User: The target is a bacterial DUF6974 domain-containing protein, and the binder is a 68-residue minibinder.

Target sequence: MDAPKFTSFTTCDFLNEVDLDMFHQVVEATAPYWVEEMKKRGLLRWSMNRVWNSEGEVYRLIMVYEYKDEAAYKDNRAYIDNAFKKNEAFQKLKPTAKFATSRCTVISEV

Starting design: MTMEEREKKFEELEKKIEKKAKSNKKNAKRYLLLLFYFLVFGPFALETESDERFDSFMEVVKKLVEKD

Structure prediction before any mutation:
């Protein structure tokens, strides 16, 4: 029996395009390393998407993580948590970007 | 390159970003955000098997530090 497909969406909101571009460049420069490690743990696909709206200025990225199943997500969660080791920079620097993650089981696809 | 050499280069760049954030009040928040990304994502570069990938990441950050 196939396990349900599992997807997470992380929305990143920035104050301006410069901050967004800086995040994009830094993350992209390191992605080959951590994406490769995540694929060993059942990540199927990662994408970074620049949100494009027809009305108003939006400085938003959406990172999409597609996992084989929920177990792969949990394994990758453990990898990410261990790799960052409760980084204290998170607490001291208080980044101006806002992140929110939605975790989803795929319930229909064509 | 040895891990010790990578860690020295990493620390030097970290200090450069910190100095830039303190000396450039107009863009201080941008340099503090860069410092945050460097400290969060930089360890992946430290652990890479490839000196070329480590150097490439360090160059990306160096260019961002010099930007006003």
């Amino acid at each position: 029996m196939d396990a349900p497909k599992f997807t997470s969406f992380t929305t990143c909101d920035f104050l301006n395009e410069v901050d967004l571009d800086m995040f994009h460049q830094v993350v992209e420069a390191t992605a080959p390393y951590w994406v490769e490690e995540m694929k060993k743990r059942g990540l199927l696909r990662w994408s970074m998407n620049r949100v494009w709206n027809s009305e108003g200025e939006v400085y938003r990225l959406i990172m999409v993580y597609e996992y084989k199943d929920e177990a792969a997500y949990k394994d990758n969660r453990a990898y990410i948590d261990n790799a960052f080791k409760k980084n204290e920079a998170f607490q001291k620097l208080k980044p101006t970007a806002k992140f929110a993650t939605s975790r989803c089981t795929v319930i229909s696809e064509v | 390159m040895t891990m010790e050499e990578r860690e020295k280069k990493f620390e030097e760049l970290e200090k450069k970003i910190e100095k830039k954030a303190k000396s450039n009040k107009k863009n201080a928040k941008r340099y503090l955000l860069l410092l945050f990304y460097f400290l969060v994502f930089g360890p992946f570069a430290l652990e890479t098997e490839s000196d070329e990938r480590f150097d490439s990441f360090m160059e990306v950050v160096k260019k961002l530090v010099e930007k006003d």

How does the binder sit on the target?

Advisor: Its second helix lays F36, Y37, V40, F41 and F44 along a largely hydrophobic target surface that includes M22, F23, V26, Y33, W34, F90 and L93. Its third helix places R53, F57, V60 and L64 along the target stretch from M22 to P32. Every structure and binding effect described here is computed, not measured.

User: Taking that as the working design, is the F57W mutant worth pursuing for binding?

Advisor: No, it is predicted to bind worse. Binder F57 rests against target A29 and T30, and with tryptophan there the binder has no reliable placement. The larger ring may not fit so close to the target helix.

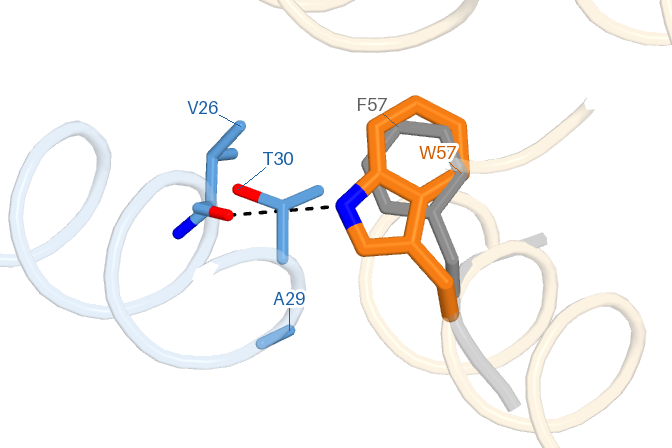
Binder edit F57W near target V26, A29 and T30, with the old side chain gray, the new one orange and target residues blue. The close-ups each come from a single predicted structure, whose polar contacts are dashed; some don't hold up in repeat predictions, and the text doesn't count them.

User: Is F44E likely to make the binder stickier?

Advisor: No, it is expected to be less sticky. Binder F44, on the second helix, nestles against target Y33, W34 and A83. Glutamate leaves the complex uncertain, probably because it brings a charge into an aromatic pocket.

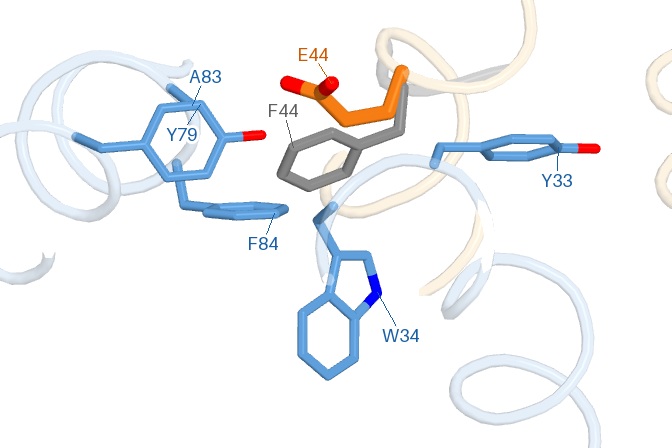
Binder edit F44E with target Y33, W34, Y79, A83 and F84.

User: Does L32P reduce affinity for the target?

Advisor: No, predicted affinity seems steady. Neither residue keeps a target contact at this second-helix position. Proline often disrupts helices, but no clear cost appears here. The working design stays as it began.

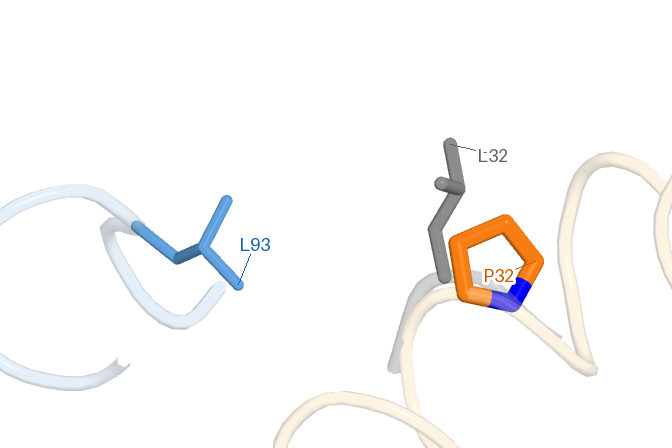
Binder edit L32P with target L93.

User: Is the L33R mutant worth pursuing?

Advisor: Yes, it is predicted to bind better. On the second helix, L33 touches target D19 and M22. Arginine trades M22 for target L15 and forms a salt bridge with D19, whose acidic side chain probably suits a positive partner better. L33R enters the working design.

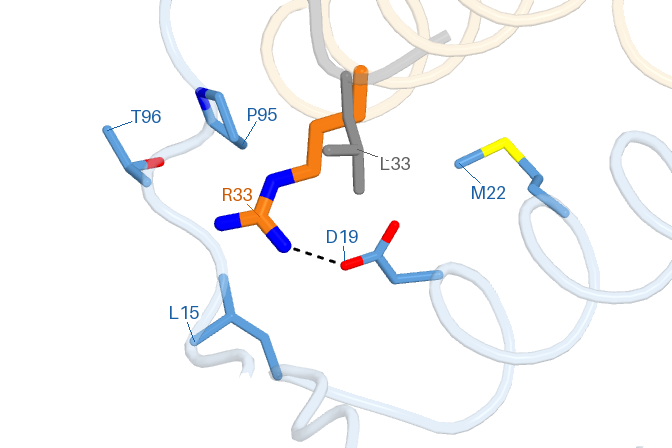
Binder edit L33R with target L15, D19, M22, P95 and T96.

User: Is F57R likely to make the binder stickier?

Advisor: No, it is expected to be far less sticky. The ring lying on target A29 and T30 is gone, and no dependable bound arrangement emerges. A flexible, charged side chain seems a poor cover for these small residues.

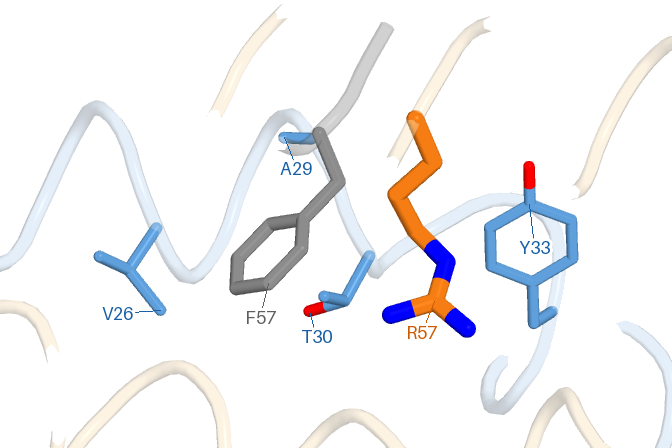
Binder edit F57R with target V26, A29, T30 and Y33.

User: Does Y37L reduce affinity?

Advisor: No, computed affinity seems to increase. Binder Y37, on the second helix, lies against target M22, F23 and V26 and hydrogen-bonds to D19. Leucine gives up that bond, keeps the hydrophobic contacts and adds target L93, suggesting that a compact nonpolar group fits better. Nearby contacts shift too, with binder F36 leaving target F90 and P95 for K92. Y37L is carried forward.

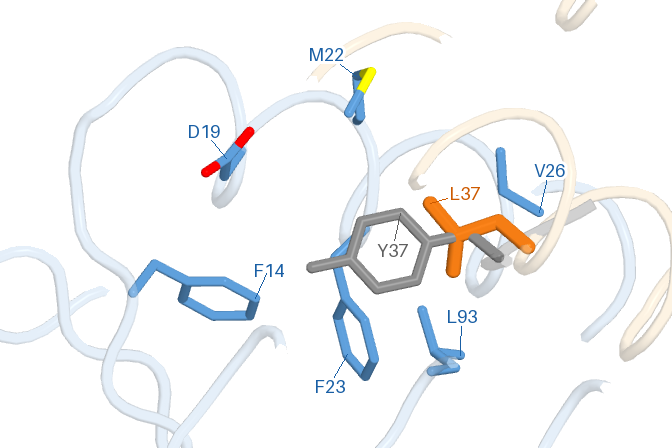
Binder edit Y37L with target F14, D19, M22, F23, V26 and L93.

User: Is the F44Y mutant worth pursuing?

Advisor: No, its modelled binding is weaker. In the working design, F44 meets target Y33, W34, A83 and F84, whereas tyrosine keeps only Y33 and W34. The added hydroxyl may push the ring away from one wall of the pocket.

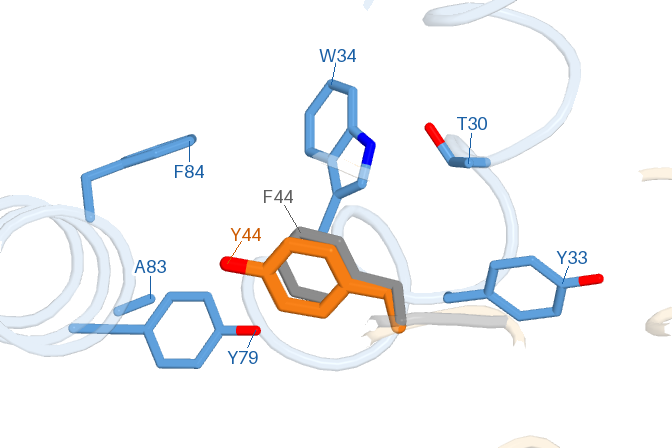
Binder edit F44Y with target Y33, W34, Y79, A83 and F84.

User: Is V60H likely to make the binder stickier?

Advisor: No, it is predicted to be much less sticky. On the third helix, V60 touches target Q25. Histidine keeps that contact, adds a hydrogen bond to it and reaches target A29, so the local contacts do not explain the loss. Its bulk may unsettle the second helix, where L37 loses target L93 and V40 loses target F84.

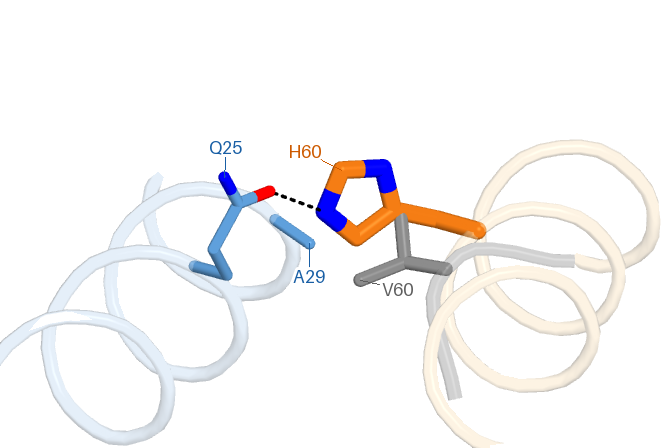
Binder edit V60H with target Q25 and A29.

User: Does L37K reduce affinity?

Advisor: Yes, predicted affinity falls sharply. Binder L37 sits among target M22, F23, V26 and L93, and the lysine mutant cannot be placed with confidence. Burying a charge among those nonpolar groups is the likely cost.

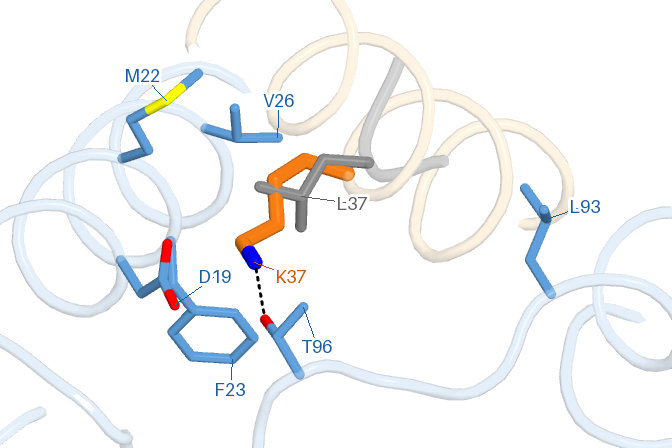
Binder edit L37K with target D19, M22, F23, V26 and L93.

User: Is the R30M mutant worth pursuing?

Advisor: Not for binding, which is computed to be about the same. Both side chains lean from the second helix onto target V18 and M22, suggesting that arginine contributes through its hydrocarbon stem more than its charge. The working design keeps R30.

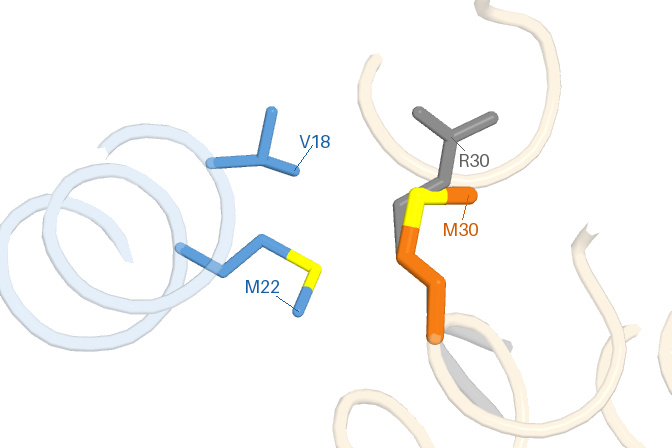
Binder edit R30M with target V18 and M22.

User: Is F44W likely to make the binder stickier?

Advisor: No, little change is expected. Tryptophan retains target Y33, W34 and A83, exchanges F84 for I80, and hydrogen-bonds to Y79. The pocket seems to accept this larger ring, with gains and losses roughly cancelling. Binder F44 stays.

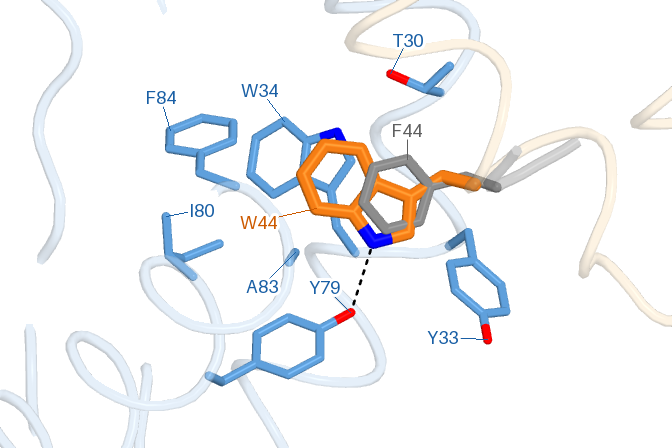
Binder edit F44W with target Y33, W34, Y79, I80, A83 and F84.

User: Does V40W reduce affinity?

Advisor: Yes, modelled affinity seems to decrease. Binder V40, on the second helix, fits against target F84, A89 and F90. Tryptophan loses A89 and extends to target F23 and F99, while binder L37 loses target L93. The longer reach may come at the price of crowding its neighbours.

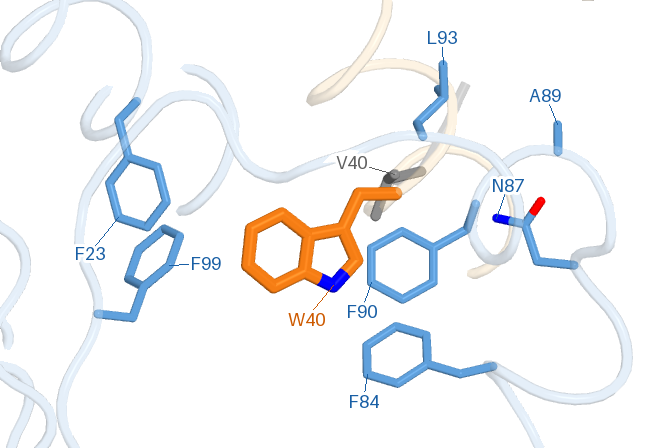
Binder edit V40W with target F23, F84, A89, F90, L93 and F99.

User: Is the F57G mutant worth pursuing?

Advisor: No, it is predicted to bind far worse. In the working design F57 rests on target T30, while glycine only grazes target A29. Removing the ring probably leaves a gap, and glycine may also loosen the third helix.

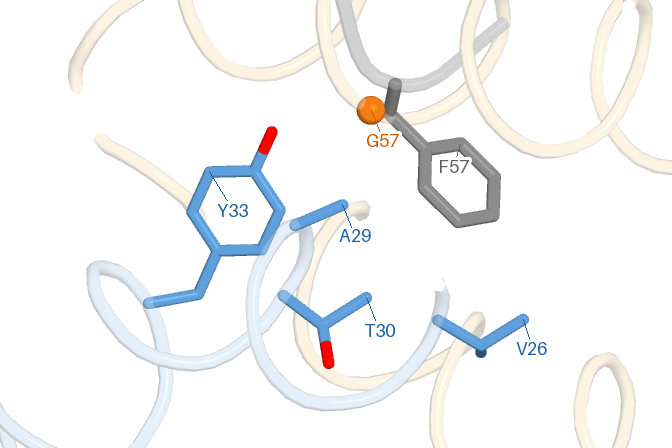
Binder edit F57G with target V26, A29, T30 and Y33.

User: Is F36L likely to make the binder stickier?

Advisor: Yes, it is expected to be stickier. On the second helix, F36 contacts target K92 and L93. Leucine holds both and adds target A89, perhaps because its smaller, branched shape settles more closely against that helix. F36L joins the working design.

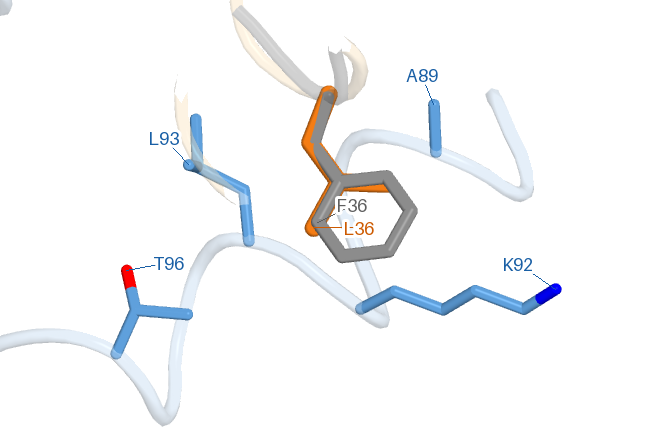
Binder edit F36L with target A89, K92, L93 and T96.

User: Does R53I reduce affinity?

Advisor: No, predicted affinity seems to rise. On the third helix, R53 merely brushes target P32 and E36. Isoleucine sits against P32, whose nonpolar ring plausibly suits it better. Binder F57 also regains target A29, although binder F41 loses target T30 and F84. R53I is carried forward.

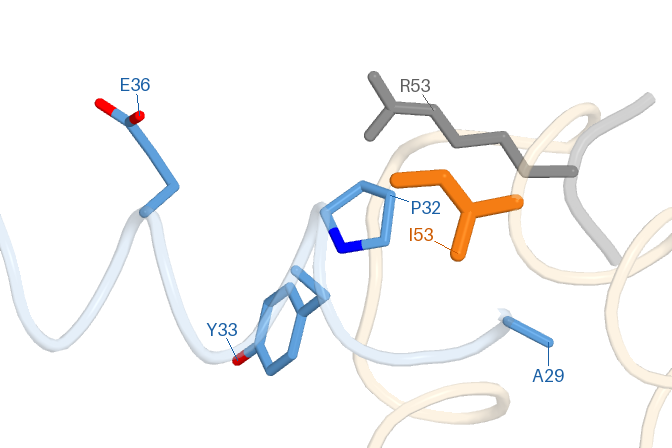
Binder edit R53I with target A29, P32, Y33 and E36.

User: Is the L36M mutant worth pursuing?

Advisor: No, computed binding is weaker. Methionine keeps target K92 and L93 but loses A89, which phenylalanine also misses. That supports the idea that leucine's shape matters here, beyond being hydrophobic. Binder L36 stays.

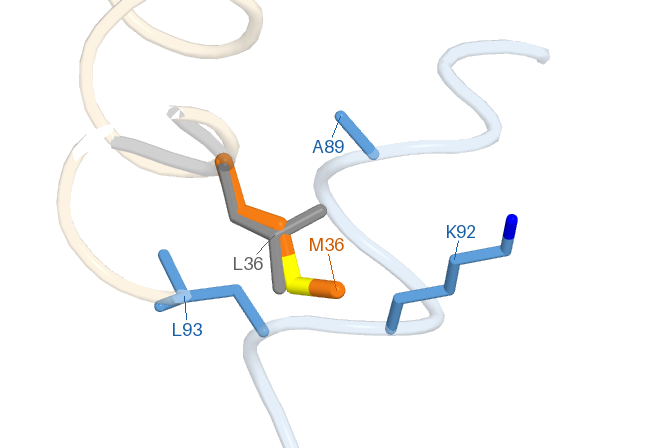
Binder edit L36M with target A89, K92 and L93.

User: Is E66N likely to make the binder stickier?

Advisor: No, predicted binding is about the same. This position lies late in the third helix, and neither side chain has a lasting target contact, so its charge probably matters little. The edit is not kept.

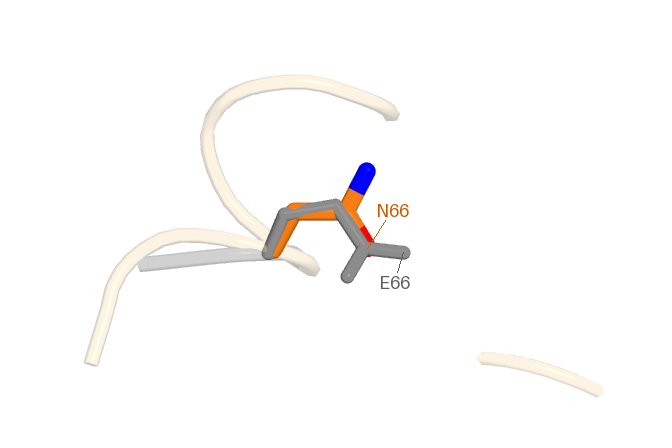
Binder edit E66N, with no target residue close enough to be drawn.

User: Does K67R reduce affinity?

Advisor: No, modelled affinity seems steady. From the loop at the binder's end, lysine and arginine each form a salt bridge with target D21, so either positive group appears to serve. The working design keeps K67.

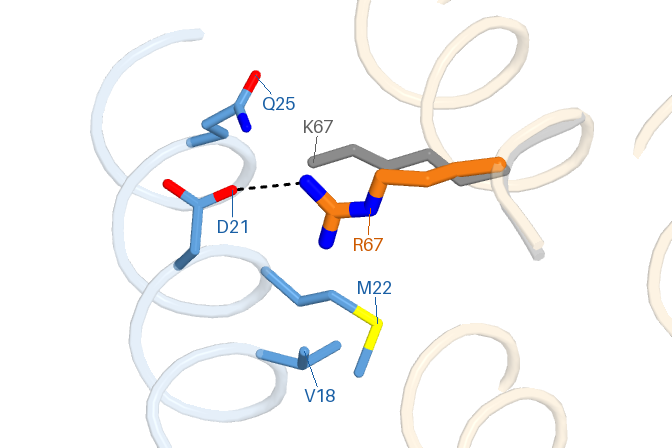
Binder edit K67R with target V18, D21, M22 and Q25.

User: Which design comes out best overall?

Advisor: The one carrying L33R, F36L, Y37L and R53I. It is predicted to bind far better than the starting design, and its interface is modelled with confidence.

Final design: MTMEEREKKFEELEKKIEKKAKSNKKNAKRYLRLLLLFLVFGPFALETESDEIFDSFMEVVKKLVEKD

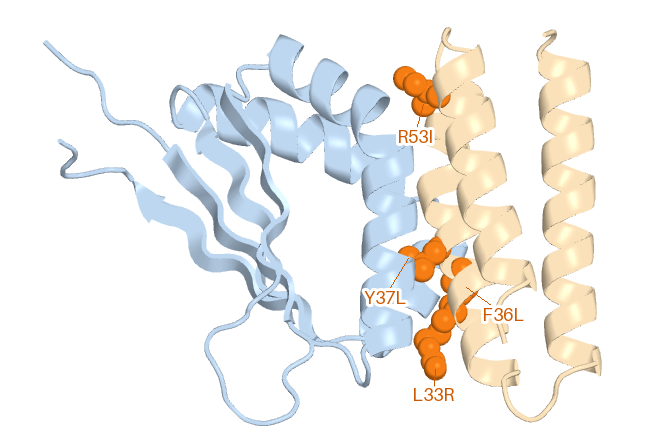
The final complex, with the target pale blue, the binder pale orange and the side chains changed by L33R, F36L, Y37L and R53I as orange spheres.

User: What does this target want from a binder?

Advisor: The predictions favor a closely fitted hydrophobic face on the second helix. That means leucine at binder position 36 against target A89, K92 and L93, leucine at 37 against target M22, F23 and V26, and a small residue such as valine at 40 beside target F84 and F90. Binder position 44 suits phenylalanine or tryptophan, in the pocket formed around target Y33 and W34.

On the third helix, they favor isoleucine at 53 against target P32, phenylalanine at 57 over target A29 and T30, and valine at 60 beside target Q25. Positive charge fits where it has an acidic partner, with binder R33 at target D19 and lysine or arginine at binder position 67 facing target D21.

The predictions argue against the charged replacements at binder positions 37, 44 and 57, extra bulk at 40, 57 and 60, and stripping the side chain from 57. Even close substitutes, such as methionine at 36 or tyrosine at 44, weaken predicted binding, so shape appears to count alongside hydrophobicity.